Designing a nanobody against nuclear mitotic apparatus protein 1

The target is a segment of primate nuclear mitotic apparatus protein 1 (NuMA), which helps organize the mitotic spindle. The site is a largely helical surface with neighboring loops, mixing nonpolar and charged side chains. No assay stands behind what follows: every structure and every binding outcome comes from a computer prediction.

Target sequence: MTIHATRGAALLSWVNSLHVADPVEAILQLQDCSIFIKIIDRIHGTEEGQQILQQPVPERLDFVCSFLQKNRKHPSSPECLVSAQKVLEGSELELAKMTMLLLYHSTVSSKSPRDWEQFEYKIQAELAVILKFVLDHEDGLNLNEDLENFLQKAQGRVGAQENCVVK

Starting nanobody: QVQLQESGGGLVQAGGSLRLSCVASGRNISDDAHVWFRQAPGKERKFVAAIISGLTIYAESVKGRFTISRDNAKNTVHLQMNSLKPEDTAVYYCHSTDSRNGEEYWGKGTQVTVSS

Modelled complex:
Amino acid sequence: MTIHATRGAALLSWVNSLHVADPVEAILQLQDCSIFIKIIDRIHGTEEGQQILQQPVPERLDFVCSFLQKNRKHPSSPECLVSAQKVLEGSELELAKMTMLLLYHSTVSSKSPRDWEQFEYKIQAELAVILKFVLDHEDGLNLNEDLENFLQKAQGRVGAQENCVVK
Amino acid sequence: QVQLQESGGGLVQAGGSLRLSCVASGRNISDDAHVWFRQAPGKERKFVAAIISGLTIYAESVKGRFTISRDNAKNTVHLQMNSLKPEDTAVYYCHSTDSRNGEEYWGKGTQVTVSS
């Protein structure tokens, strides 16, 4: 139940480059949502999240989930992007999914991805792959499944097609 | 066999312009994520610009001066470089990633030299 290593590393590098908190070394450290809320404030250019940071984690999570749902490219989609239960249970996959969606929203805002210049080129290339995936699949009917499969997929080993459907 | 070939580099005076092209052969790259990187002498390879579907992303150091674009009919990605500075001197590399399987492709690079 592991995140594709290169993708996880790229997401953490991006988060740490924002300097909104002390650096984190693992995706699970994002579970309390404090960094997510600070990223959302940066996207909006506001301090709205400061009051939310003083609340218990379920309230923080509601704030983040509301942001992700309201800011979907096609908000009429009935699919809920984030499972609060999975986040509270410590799902690294769910946290990585939230992180890649916030990378997308941060990048499409008026803010430049200035943080990208400070990365090694392999991290920069992987961030482009991640953004391409979100852009290609945001309109899809099975977005959650697609995001989860992408985050777990090992390049070259899984190829363009997974043949085993009985798993 | 897939190949990416950069062209359009050269020697230019500060303040001048160049247009780089990256032409692909062996596959259609219209749906790929495309990134231009550059590597200055003695330095690490660094991000310049990306075009990902309709989204364009620029390094802060080139924002407002460089424009990345795609010409799908010619299977080509361009980098228009205006207001060039000596600091832009580098080998510029085209990079493309197949969105279906994640395969990465690199060009061999083209030299850009900006003299003061």

Residues are numbered sequentially along each chain, not by an antibody scheme. Of the binder's three recognition loops, CDR1 meets target K132, CDR2 spreads from target W116 to L135 and D136, and CDR3 reaches target V129. Aromatic residues of the binder's framework lie against target Y121 and Q124. Every swap is in the binder and is made on the reference, the best design so far.

What does L55→G do in CDR2? Result: computed binding goes down sharply. L55 rests against target V108 and L135, whereas with glycine the model cannot place the binder reliably. Removing the side chain probably costs an important hydrophobic contact, and may loosen the loop too.

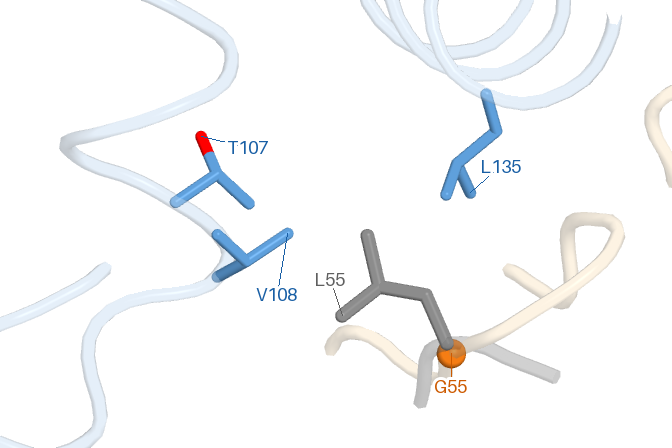
L55→G near target T107, V108 and L135, with the old side chain gray, the new one orange and target residues blue. Here and below, any dashes link polar atoms that lie close in one sampled model; the discussion ignores those that don't recur across predictions.

How does I52→S + S53→P + L55→T + R100→N fare? Result: computed binding falls a long way, and the binder's position is again uncertain. Originally, I52 lies against target A128, L131, K132 and L135, S53 hydrogen-bonds to target K132 and D136, and R100 only grazes target K153. The design strips hydrophobic surface and a hydroxyl from CDR2 together, so no single swap can be blamed.

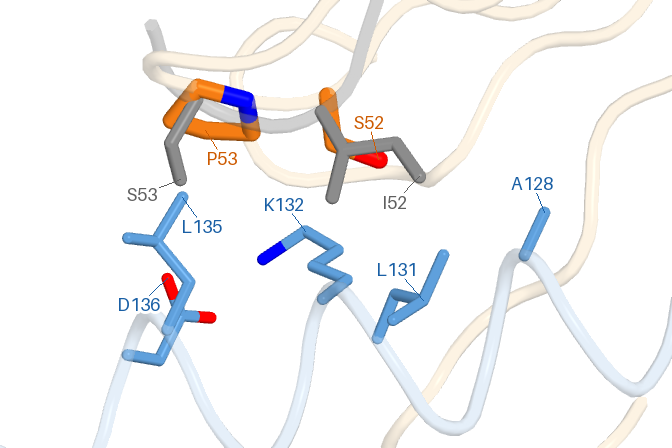
I52→S + S53→P beside target A128, L131, K132, L135 and D136.

What about G102→D in CDR3? Result: computed binding goes up. The glycine has no lasting contact, but the aspartate forms a salt bridge with target R7, and the binder shifts its seat. Pairing opposite charges is the likely benefit. This design becomes the reference.

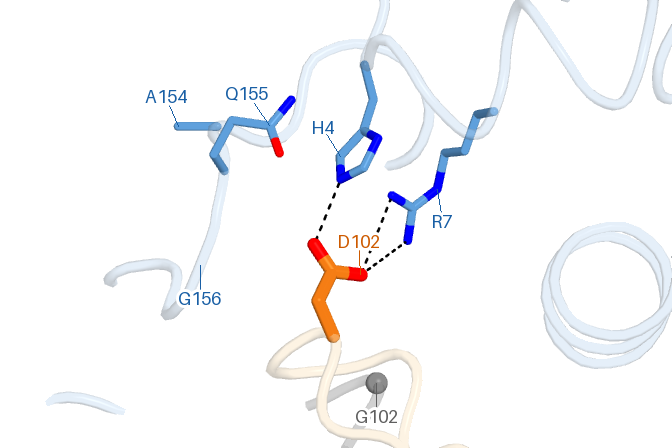
G102→D with target H4, R7 and A154 to G156.

Does S99→T, also in CDR3, make a difference? Result: computed binding stays about level. Serine only brushes target V129 and K153, while threonine, with its extra methyl group, settles against target V129 and K132. The closer fit brings no clear gain, and the swap is not kept.

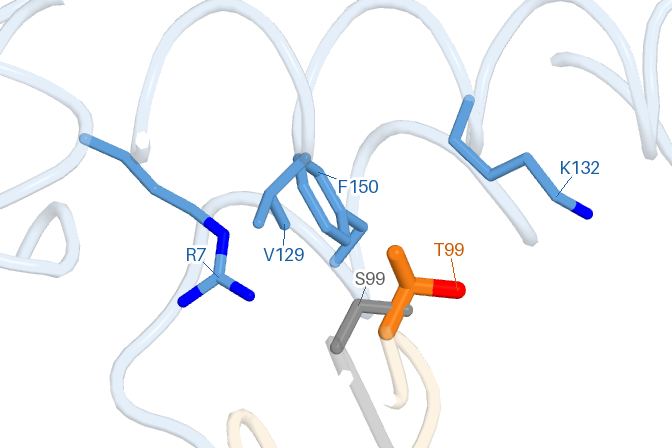
S99→T among target R7, V129, K132 and F150.

And D32→L + T97→Q + S99→T? Result: there is little change in computed binding. Position 32 in CDR1 skims target K132 either way, Q97 meets target V129 as T97 does, and T99 repeats its closer fit. Backbone hydrogen bonds appear to target K132, R114 and E117, while the one from binder F47 to target Q124 disappears. The reference stands.

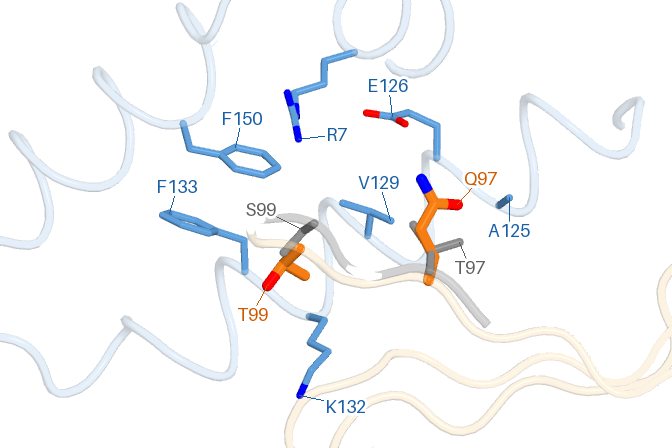
S99→T + T97→Q near target A125, E126, V129 and K132.

What happens with S53→F? Result: a steep drop in computed binding. In the reference, S53 touches target L135 and hydrogen-bonds to target D136; with phenylalanine, no dependable complex emerges. The ring cannot make that bond and is probably too bulky for the space.

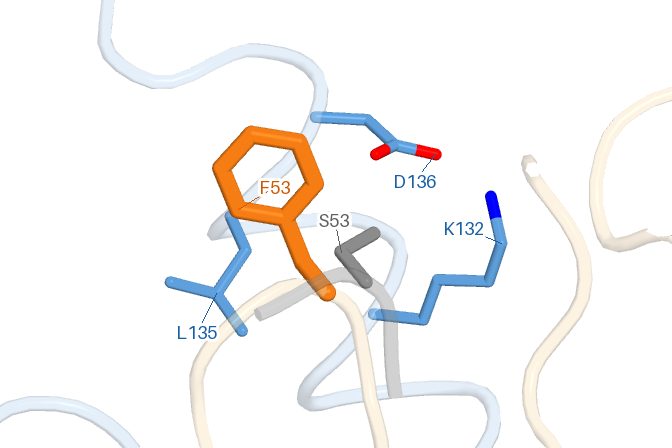
S53→F next to target K132, L135 and D136.

Where does S30→K + D32→L + S53→T + N101→T lead? Result: computed binding rises. Position 30, previously without a stable contact, now bonds to target K132 through its backbone. T53 preserves serine's contacts with target L135 and D136, L32 remains marginal, and position 101 stays clear of the target. Elsewhere, salt bridges form from binder D102 to target K153 and from binder E104 to target K122. The credit cannot be divided, and all four swaps enter the reference.

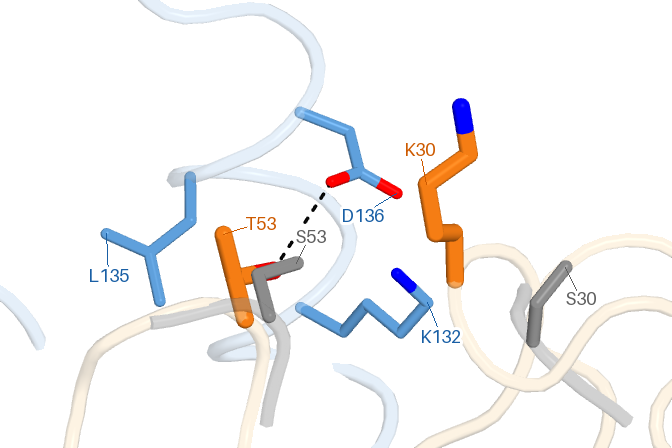
S53→T + S30→K with target K132, L135 and D136.

How does S99→T behave in this setting? Result: computed binding holds roughly steady. Threonine replaces serine's scattered, light touches with firmer contact at target V129 and K132, while binder D102 loses its bridge to target K153. These effects may cancel, or both may be minor. The reference keeps serine.

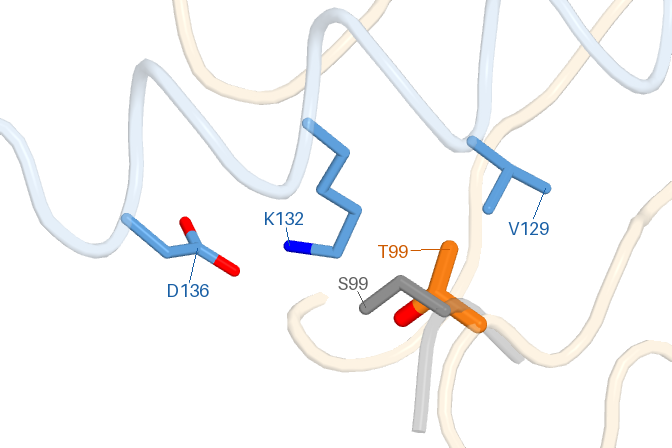
S99→T beside target V129, K132 and D136.

What comes of D31→S + A33→T + T97→D + D102→W? Result: computed binding goes down. Position 31 still just grazes target K132, T33 adds contact with target V129, and D97 puts a charge against that same nonpolar valine. W102 lies against target H4 and R7 but cannot form the aspartate's salt bridges. The binder moves, and its E104 parts from target K122. Lost charge pairing is a plausible cause, though it is not isolated.

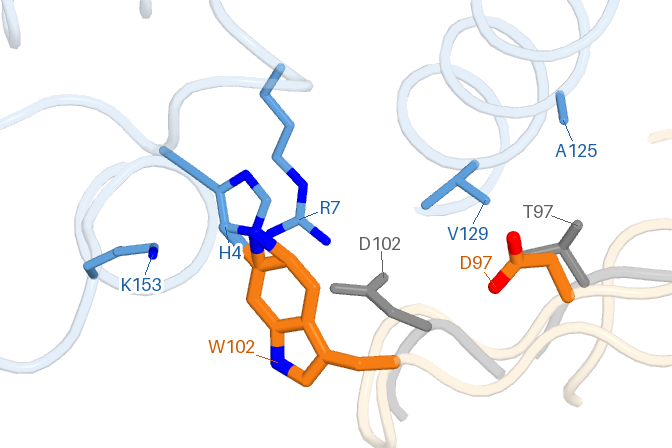
D102→W + T97→D with target H4, R7, A125, V129 and K153.

What is the effect of L55→S + T97→F + S99→Y? Result: computed binding suffers a large fall. Leucine's close fit with target T107, V108 and L135 dwindles to faint contact. F97 stays on target V129, and Y99 reaches target K132, F133, H137 and F150 and hydrogen-bonds to D136, but the salt bridges to target K153 and K122 go. The added aromatic contact apparently fails to offset these losses, and the rings may themselves disturb CDR3.

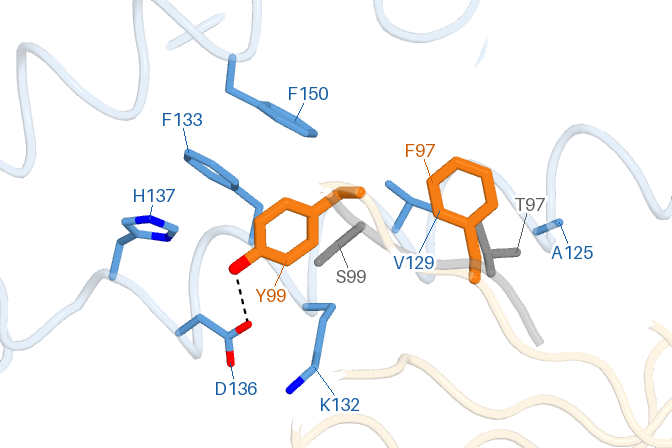
S99→Y + T97→F among target V129, K132, F133, D136, H137 and F150.

How about I57→L + Y58→M + A59→L + T101→Y? Result: down goes computed binding. L57 keeps isoleucine's contacts with target T107 and W116 and adds K111 and P113. Position 58 remains peripheral, 59 stays against target E117, and 101 still has no steady partner. As the binder shifts, its L55 leaves target T107 and its A33 leaves target A128, although other contacts form. The contacts do not clearly explain the decline.

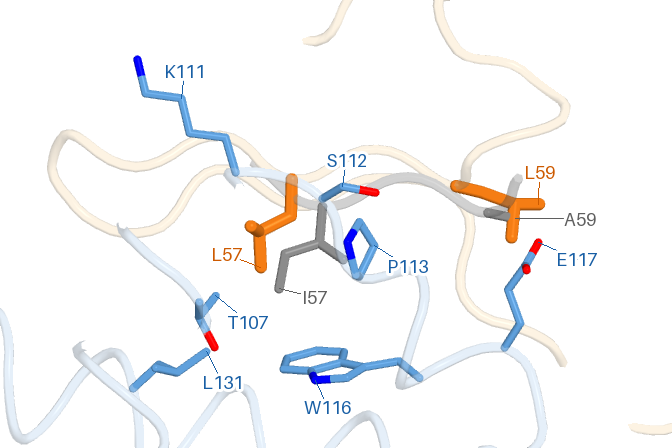
I57→L + A59→L near target T107, K111, P113, W116 and E117.

What follows from L55→T + S99→T + E103→Y? Result: computed binding declines. T55 makes only glancing contact with target T107, V108 and L135, T99 fits as before, and Y103 brushes target G159 and E162 where the glutamate had no partner. The binder shifts and loses its bridge to target K153. Since S99→T alone is neutral, suspicion falls on the other swaps, especially the shorter, more polar residue at 55.

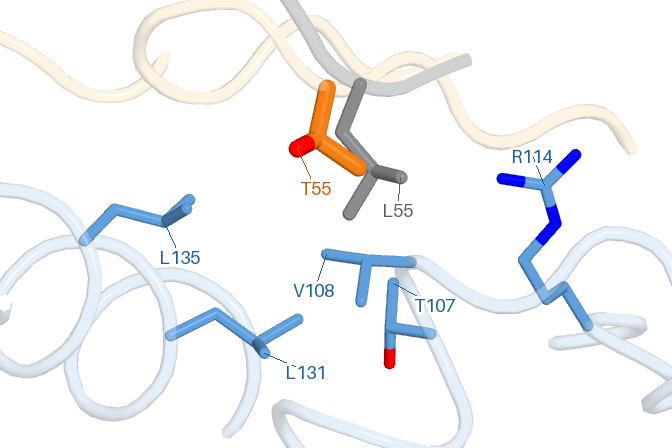
L55→T with target T107, V108, L131 and L135.

And if the swaps are L55→I + Y58→R + D102→Y? Result: computed binding is lower. Isoleucine retains target V108 and L135 but misses T107, and position 58 only skims target R114 either way. Y102 gives up the aspartate's salt bridges to rest against target V129, F150 and K153. The binder moves, breaking the bond from its T53 to target D136 and the bridge from its E104 to target K122. Leucine's shape and aspartate's charge could both matter.

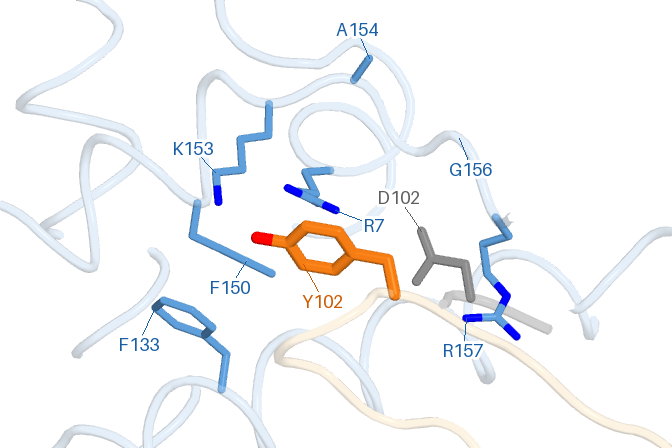
D102→Y among target R7, F133, F150 and K153.

What does I52→A + D98→S + S99→T bring? Result: computed binding goes up by a wide margin. A52 keeps isoleucine's contacts with target L131 and K132 while giving up A128 and L135. Position 98 has no steady contact before or after, and T99 meets target V129 and K132. Binder A50 now reaches target W116 and binder A33 reaches target V129. The gain comes despite losing the K153 bridge and bringing binder R70 near the like charge of target K132.

Because S99→T alone changes little, I52→A or D98→S probably contributes. A smaller residue at 52 may let the surfaces sit closer, or removing the charge at 98 may help CDR3; the design does not separate these ideas. All three swaps join the reference.

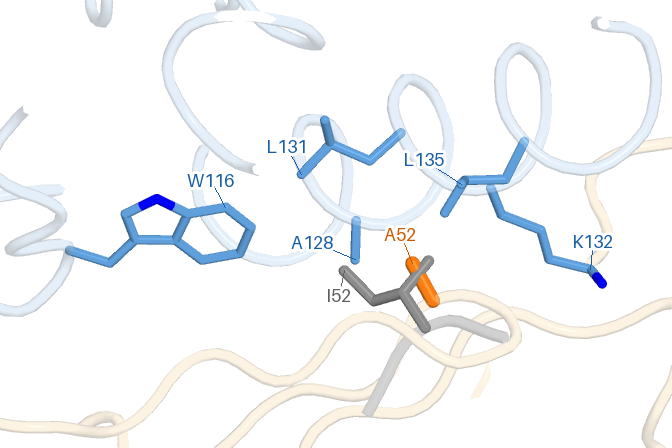
I52→A near target W116, A128, L131, K132 and L135.

How does T53→V + A59→G + T99→F + D102→S turn out? Result: computed binding goes down heavily. Valine resembles threonine in shape and still meets target L135, but has no hydroxyl for target D136. G59 nearly loses touch with target E117. F99 leaves target V129 for F133 and H137, stays on K132 and makes a backbone bond to R7. S102 forfeits aspartate's hydrogen bond to target H4 and salt bridge to R7. The lost polar pairings probably matter, though their shares are unknown.

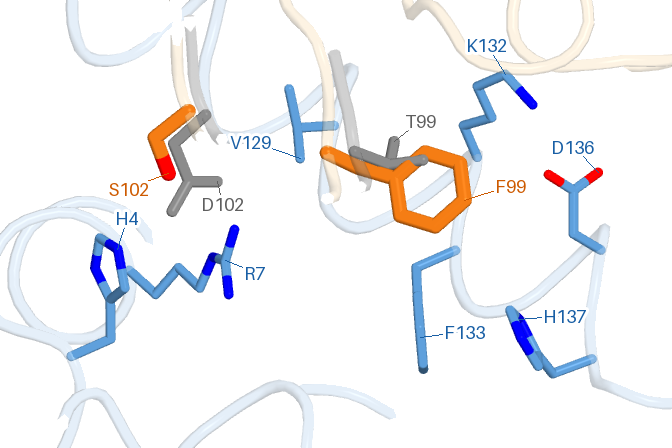
T99→F + D102→S with target H4, R7, V129, K132, F133 and H137.

The best design overall carries S30→K + D32→L + I52→A + S53→T + D98→S + S99→T + N101→T + G102→D. Its computed binding is far above that of the start, and its interface is predicted with confidence.

Final nanobody: QVQLQESGGGLVQAGGSLRLSCVASGRNIKDLAHVWFRQAPGKERKFVAAIATGLTIYAESVKGRFTISRDNAKNTVHLQMNSLKPEDTAVYYCHSTSTRTDEEYWGKGTQVTVSS

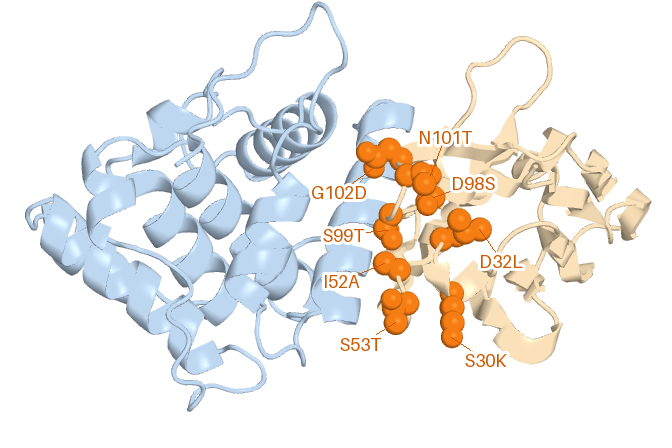
The whole final complex, with the target pale blue, the binder pale orange and side chains that differ from the start as orange spheres.

The predictions favor a CDR2 with leucine at 55 against target T107, V108, L131 and L135, and a small hydroxyl-bearing residue at 53 for target D136. Alanine at 52 suits target L131 and K132, though it succeeds only as part of a combination. In CDR3, they favor aspartate at 102 for target R7 and H4, with serine or threonine at 99 near target V129 and K132. The best design also pairs binder E104 with target K122 and sets framework F37, F47 and W106 against target Y121, W116 and Q124, although none of these binder positions is varied.

The clearest things to avoid are glycine at 55 and phenylalanine at 53, each of which badly lowers computed binding by itself. Every design that otherwise replaces L55, removes the hydroxyl at 53, replaces D102 or puts an aromatic ring at 99 also loses ground, always alongside other swaps. On this surface, the predictions favor a close hydrophobic fit and well-placed polar partners over added bulk.